# Fitting a helical minibinder to a halobacterial DUF6908 protein

How does a helix hold on to a sheet where acids, arginines and tyrosines lie side by side? That was the problem posed by this DUF6908 domain-containing protein from Halobacteria. A charge placed to attract one target residue could repel its neighbour, while the exposed rings offered both packing surface and hydrogen bonds.

Target sequence: MVKFRNIITSIVSQHGESIDSEFYLDIESDSDEIMDLSIERHGDELTICQYYLQRGDLMRDPEIRFRVESDGEWTPIAYRIDALNAYEYSTEGLDIDDVLETWAENLRSQGFLDS

Starting binder, 79 residues: MRELTEEEKENKRHEAMYDFDFAPSMYIKRPIYHFNKLVEENGYATLEEQLDFIEELQYGIDKVAEKAEIALKKLKEIQ

This is the structural model for those sequences.
Amino acid sequence: MVKFRNIITSIVSQHGESIDSEFYLDIESDSDEIMDLSIERHGDELTICQYYLQRGDLMRDPEIRFRVESDGEWTPIAYRIDALNAYEYSTEGLDIDDVLETWAENLRSQGFLDS
Amino acid sequence: MRELTEEEKENKRHEAMYDFDFAPSMYIKRPIYHFNKLVEENGYATLEEQLDFIEELQYGIDKVAEKAEIALKKLKEIQ
């Protein structure tokens, strides 16, 4: 979780926004083989998504929604992959730290952090 | 199937809303975001760029309406 939170916070800052403010970012990748990244903060919810276009539809792979707690912790509450019709939801939090660690490593290797 | 628990109903409502919430963000906010970035970077938009933006936004509005109809149907089935 900490690695993922740090990389997202850094990406958001590099694009001129603050993780604690209302914003919407859509970050296009440099390669057709890398999905674009959207990051949206609305209230205490933070939604992070990589997606691709399929026949006019934007397909999430994945989308993860966090509740940002008052102490600054990020609780993952929703998880979606459109192509797999996968969906998980819990107000208490999802057990997906391994997914988040992998995604953080991928985002870095995909070039989103070192613009 | 007809005997959903309250927890199961709540989960289905959350899924329907979660699927819908994606549409305004990606089909409305996204075109606006990129058009604003284009104007910010260039200082103006050409007529062609303005037409492309409005056409993309029209498409996005139609997609949001389509996704809204799906979400409404799902939510009404849970009641």

Every structure and outcome here was predicted, and none was measured.

Helix 1 of the binder made most of the contacts. Its E15, Y18, D19 and D21 faced target R60, R65 and R80; its F22, M26 and Y27 gathered around target L58; and its K29, R30, Y33 and H34 covered target Y24 and D26. Helix 2 reached target G56 and D57.

Each mutant was made from the template, the best design up to that point. Residues belong to the binder unless marked as the target's.

## K29->E + Y59->F + K73->E

These swaps hurt predicted binding. K29 had formed a salt bridge with target E40, where E29 set acid beside acid. On helix 2, F59 lacked the hydroxyl that had bonded to the backbone of target G56, and position 73 lay outside the interface. No single swap could be blamed.

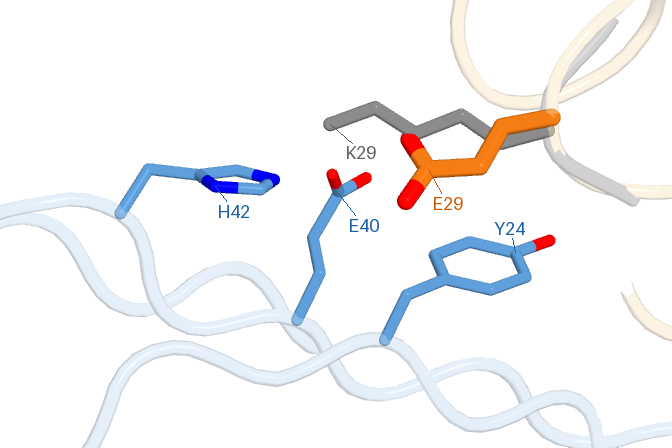
K29->E near target Y24, E40 and H42, with the old side chain gray, the new one orange and target residues blue. Each close-up shows one of several predicted models, with close polar atoms joined by dashes; the discussion ignores those that don't recur across predictions.

## E15->W + F22->Y + Y27->E

Modelled on the target, this mutant seemed a weaker binder. W15 lay along target Y87 to Y89 but gave up the salt bridge to target R80. Y22 shifted to target R65 and E27 found no lasting partner, so target L58 lost two aromatic neighbours.

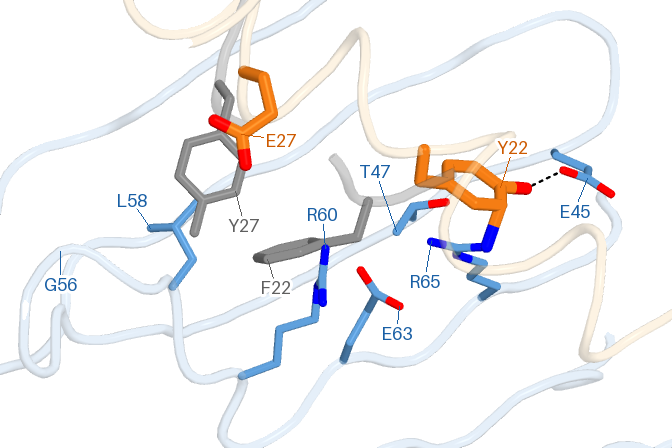
F22->Y + Y27->E with target L58, R60, E63 and R65.

## H14->M + R30->P

The predicted hold became far looser, and the binder could not be placed reliably. H14 had rested on target Y89, and R30 had bonded to target D26 and Y51. Proline lacks the amide hydrogen a helix needs, so it may have distorted helix 1.

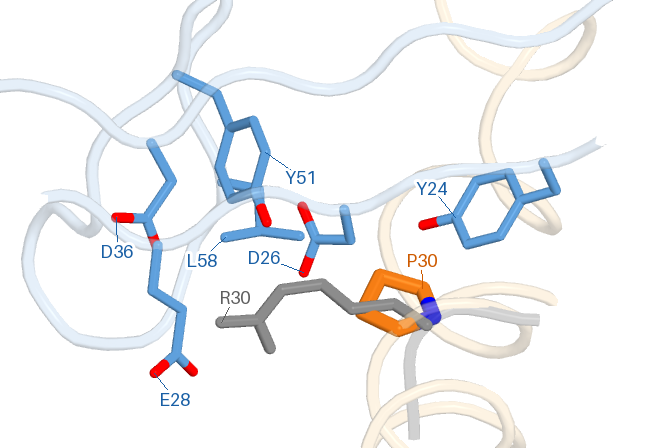
R30->P with target Y24, D26 and Y51.

## M26->F + R30->M + Y33->R

Computed affinity fell sharply. The original residues had together covered target Y24, D26, Y51 and L58. Changing all three may have spoiled that fit, but there was no trustworthy pose to inspect.

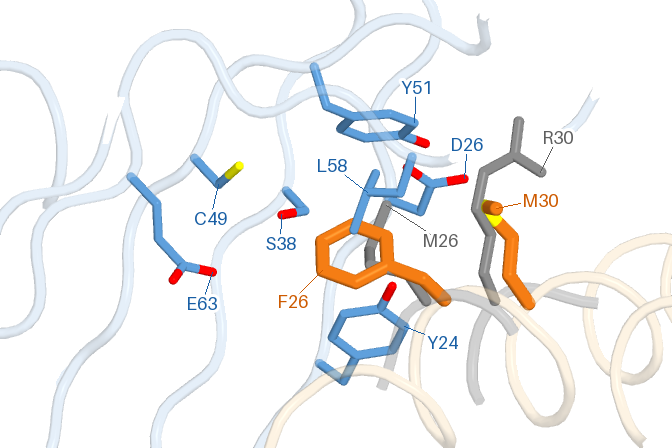
M26->F + R30->M among target Y24, D26, Y51 and L58.

## K29->E + L47->K + Y59->K

After these swaps, predicted affinity was about the same, and the template stayed. E29 again sat near target E40, K59 let go of target G56, and position 47 made no lasting contact. Apparently neither the K29 salt bridge nor the Y59 hydrogen bond was essential, which left the first mutant's decline unexplained.

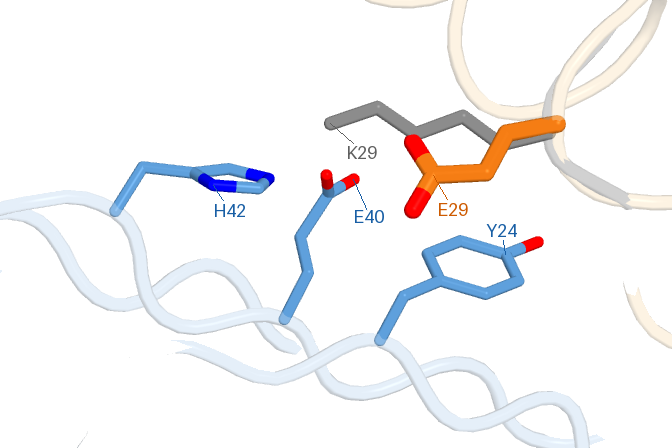
K29->E beside target Y24, E40 and H42.

## Y27->N + Y33->W

Relative to the template, modelled binding moved downward. W33 kept the tyrosine's packing and added a hydrogen bond to the backbone of target Y24. N27, however, lost both packing and a backbone bond at target L58, and M26 and Y59 also shed contacts. Removing the ring at 27 seemed the likelier cost.

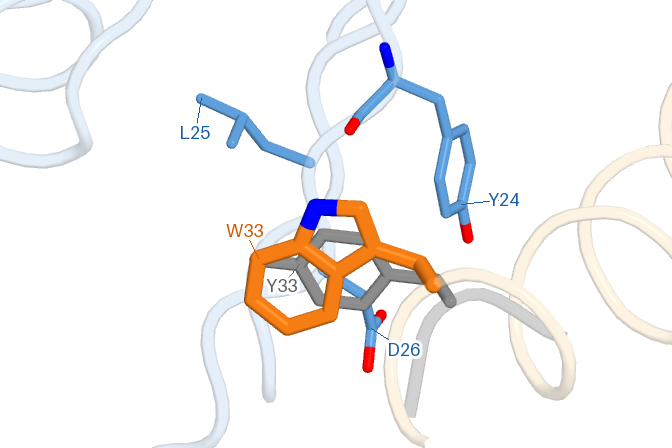
Y33->W against target Y24, L25 and D26.

## E15->Q + R30->K + K63->G

This combination was predicted to impair binding. Salt bridges to target R80, D26 and D57 all disappeared, although K30 remained positive and still bonded to target Y51. Y27 and Y59 also lost their bonds to the target backbone, suggesting a widespread loosening.

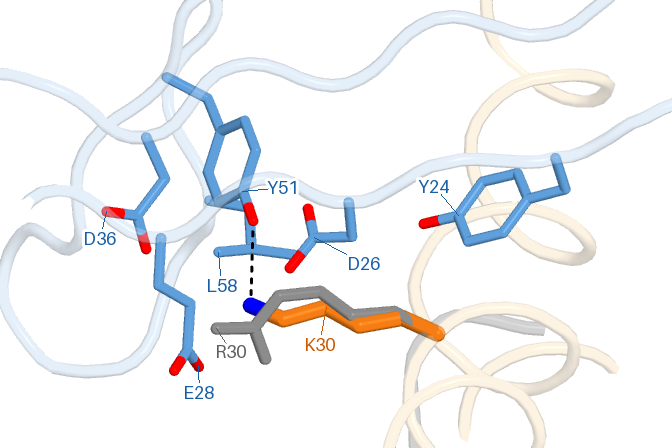
R30->K near target Y24, D26 and Y51.

## H14->N + D21->N + R30->M

In the modelled complex, this mutant appeared weaker. N14 only grazed target Y87 and Y89, and neutral N21 lost the salt bridge to target R65. M30 spread over target Y24, D26, Y51 and L58 without arginine's polar bonds. The extra packing apparently did not repay the combined losses.

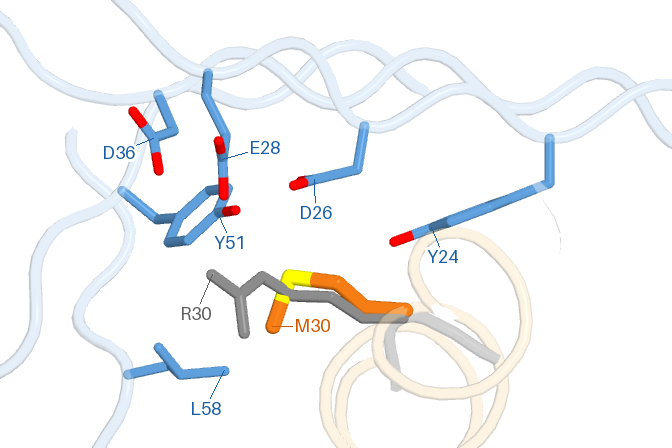
R30->M among target Y24, D26, Y51 and L58.

## Y18->R + R30->Q

The expected grip was much looser, with no dependable pose. Y18 had hydrogen-bonded to target E63 while nestling among target R65, A78, R80 and Y87. An arginine there plausibly met repulsion, though its effect was not separated from that of Q30.

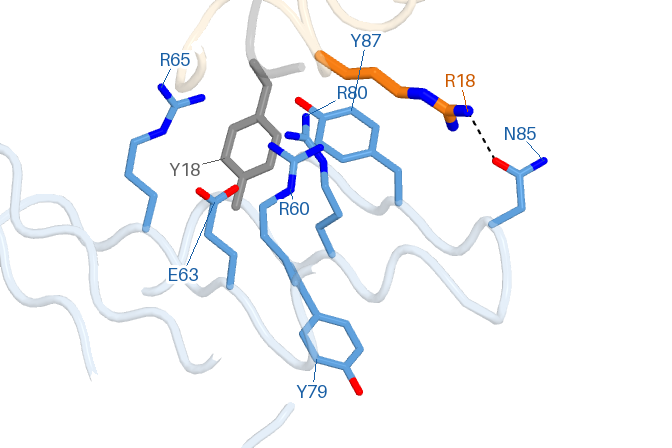
Y18->R with target E63, R65, R80 and Y87.

## Y18->M + K29->H + K63->N

Predicted affinity went down. M18 still touched target A78 and Y87 and gained a backbone hydrogen bond with target R60, but lost the tyrosine's contacts with target E63, R65 and R80. H29 and N63 also gave up salt bridges to target E40 and D57. Methionine seemed an incomplete substitute for the hydroxyl-bearing ring.

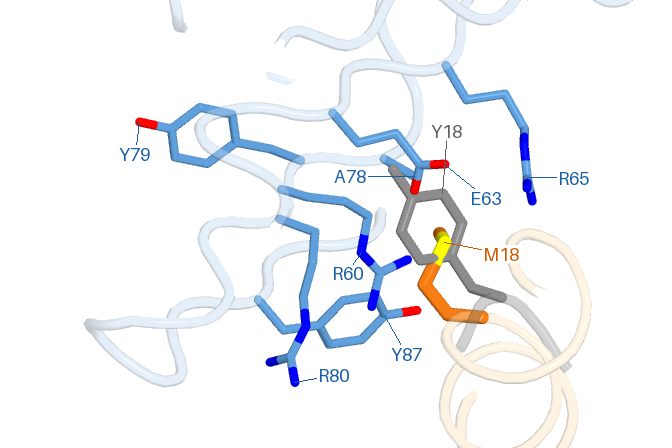
Y18->M among target R60, E63, A78 and Y87.

## N11->H + E15->I + Y18->R

After these swaps, computed affinity was lower. Position 11 had been marginal already, but I15 abandoned the salt bridge to target R80. R18 made a backbone hydrogen bond with that same arginine while bringing a like charge close to it. Trading attraction for repulsion probably contributed.

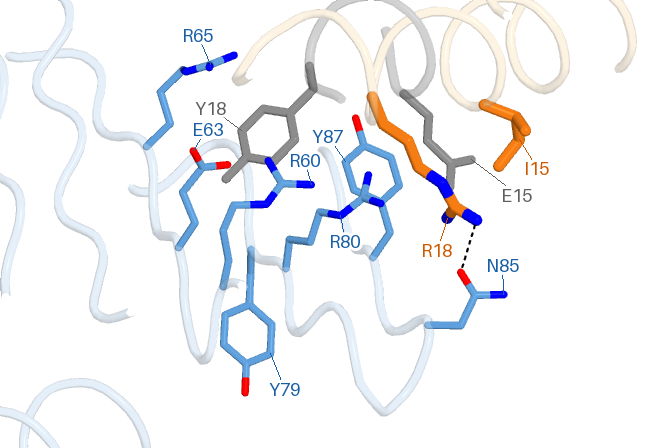
Y18->R + E15->I near target R65, R80 and Y87.

## F22->L + K67->R

Binding slipped below the template's in the prediction. F22 had spanned target L58 and R60, whereas L22 touched target R60 and E63. On helix 2, K67 had brushed target D57, while R67 approached the positive target R60. Either lost hydrophobic cover or repulsion could have been responsible.

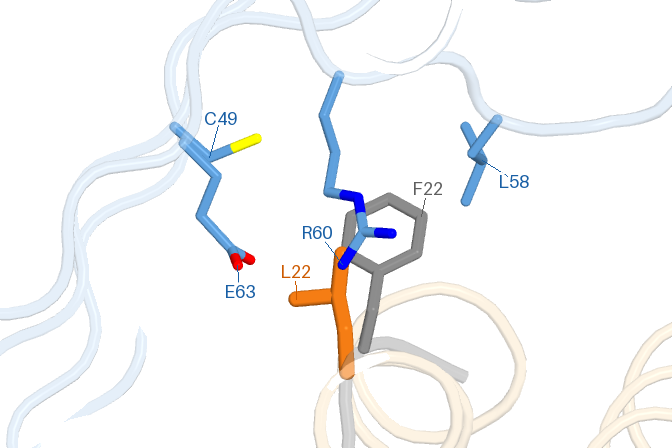
F22->L with target C49, L58, R60 and E63.

## S25->R + R30->Q + Y33->W

These swaps helped predicted binding, and the mutant became the template. S25 had hydrogen-bonded to target E40; the longer R25 formed salt bridges with both target E40 and E63, despite nearby target R65. Q30 hydrogen-bonded to target D26 and Y51, W33 bonded to the backbone of target Y24, and K67 gained a salt bridge to target D57.

Q30 and W33 had each appeared in poorer mutants, making R25 a tempting explanation, but those mutants had carried other swaps too.

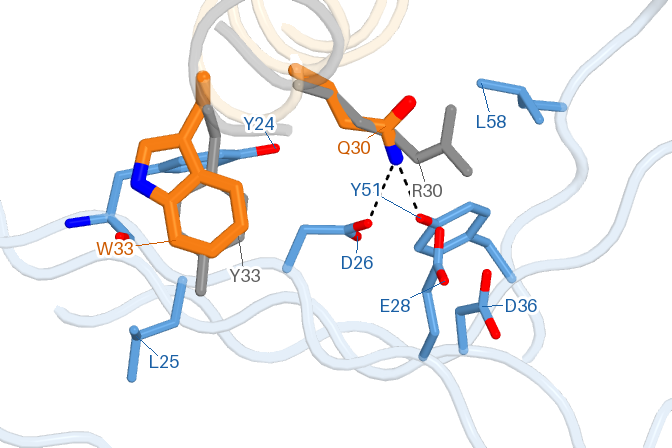
R30->Q + Y33->W over target Y24, L25, D26 and Y51.

## E3->K + K29->E + W33->Y

The modelled hold was far looser than the new template's. Returning to Y33 removed the bond to the backbone of target Y24, and E29 replaced attraction to target E40 with like charge. Position 3, in a loop, stayed clear of the target. Since E29 had been tolerated earlier, losing the indole may have mattered more.

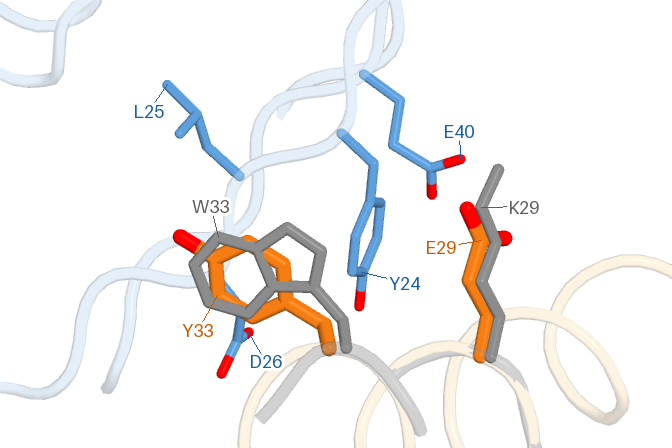
W33->Y + K29->E with target Y24, L25, D26 and E40.

## K29->E + H34->F + K73->E

Computed affinity went up, and all three swaps were carried forward. H34 had hydrogen-bonded to target D26; F34 instead lay across target Y24, L25 and D26. E29 now bonded to target Y24, Q30 moved from target D26 to target S38, and M26 regained target L58, although Y27 lost its backbone bond there. E73 made no lasting contact.

Better packing by F34 was a plausible cause, while the value of E29 seemed to depend on its neighbours.

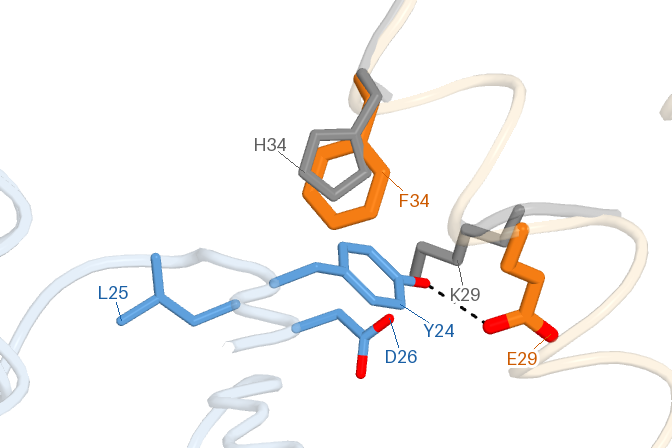
H34->F + K29->E near target Y24, L25 and D26, with the old binder laid onto the new pose.

## Y18->S + D19->P + R25->L

With these swaps, predicted affinity was far lower, and no reliable complex emerged. They removed the ring at 18, the acid that had paired with target R60 and R80, and the base that had paired with target E40 and E63. Proline may also have disrupted helix 1.

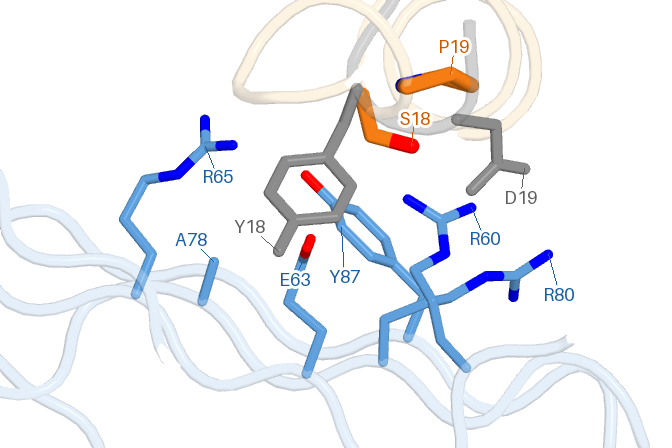
Y18->S + D19->P near target R60, E63 and R80, with the mutant laid onto the earlier design's pose.

## H14->F + K67->Q

Modelled binding moved steeply downward. F14 still leaned on target Y89 but lacked the hydrogen bond that H14 made to target Y87 in this template. Q67 lost the salt bridge to target D57. New contacts from Y18 and D21 to target R60 did not compensate, suggesting that one or both outlying polar links mattered.

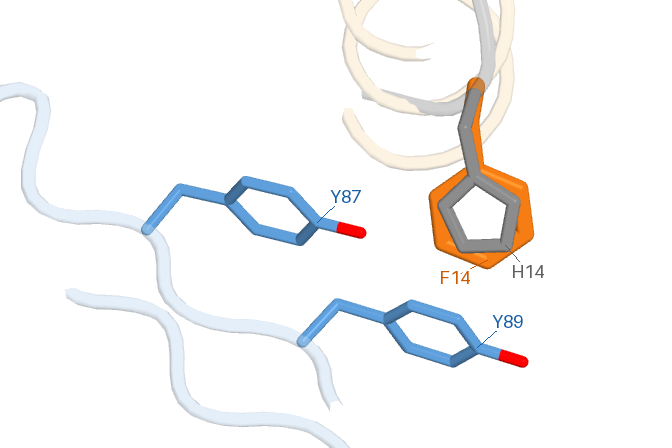
H14->F beside target Y87 and Y89.

## A16->V + P24->V

This pair improved predicted binding and entered the template. Neither position made steady contact with the target, before or after, and small shifts elsewhere, such as E15 settling against target R80, did not explain the gain. Removing a mid-helix proline may have steadied helix 1, but neither swap was tested alone.

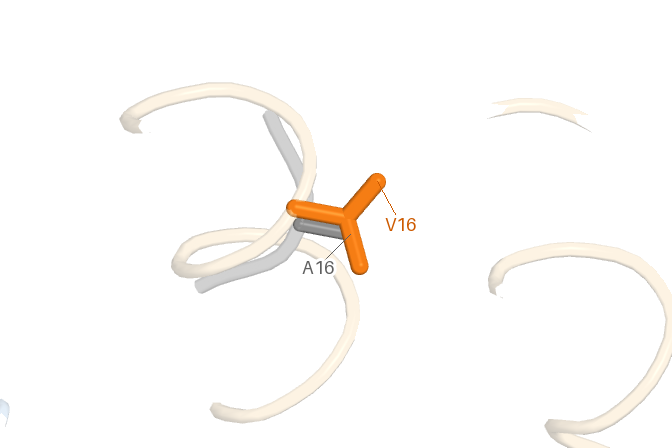
A16->V, with no target residue close enough to be drawn.

## D21->E + Q30->L + F34->I

Modelled in complex, this mutant looked like a weaker binder. E21 preserved the salt bridge to target R65. L30 touched target Y24 and D26 but could not replace glutamine's hydrogen bonds to target S38 and E40. I34 lost steady contact altogether, and E29 came away from target Y24, so the damage probably lay at this end of the helix.

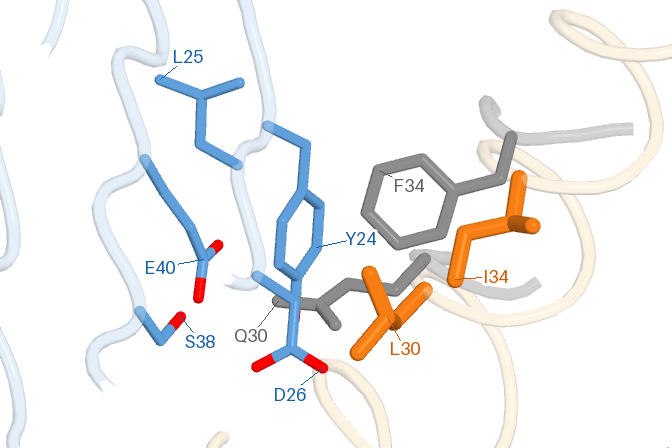
Q30->L + F34->I with target Y24, L25, D26, S38 and E40.

## The resulting design

The best design was the template left by A16->V + P24->V, and it was predicted to bind far better than the start. Altogether it carried A16->V + P24->V + S25->R + K29->E + R30->Q + Y33->W + H34->F + K73->E, and its interface was modelled with confidence.

Final sequence: MRELTEEEKENKRHEVMYDFDFAVRMYIEQPIWFFNKLVEENGYATLEEQLDFIEELQYGIDKVAEKAEIALEKLKEIQ

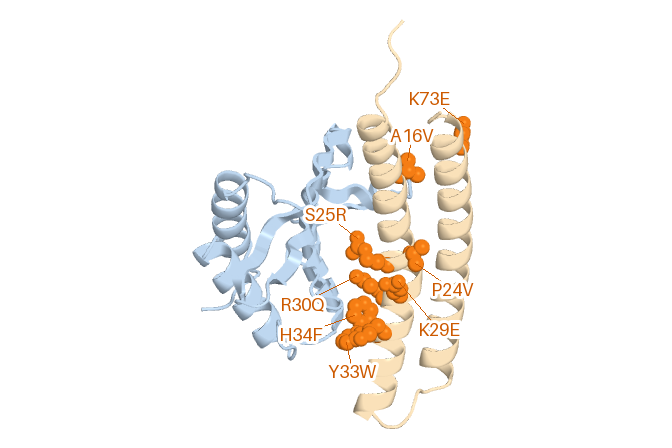
The whole final complex, with the target pale blue, the binder pale orange and side chains that differ from the start as orange spheres.

## What this target wanted from a binder

The predictions favored matching charge locally: acids at binder positions 15, 19 and 21 for target R60, R65 and R80, arginine at 25 for target E40 and E63, and lysines at 63 and 67 for target D57.

They also favored broad side chains covering the sheet. Y18 combined packing with a bond to target E63, H14 engaged target Y87 and Y89, and F22, M26 and Y27 surrounded target L58. W33 and F34 covered the strand around target Y24, while polar Q30 reached target S38 and E40. Position 29 accepted either charge, depending on context.

The predictions disfavored proline in helix 1, arginine at 18, loss of the rings at 18, 22, 27 or 34, and removal of several polar links at once. Because every mutant combined swaps, each of these preferences remained an inference.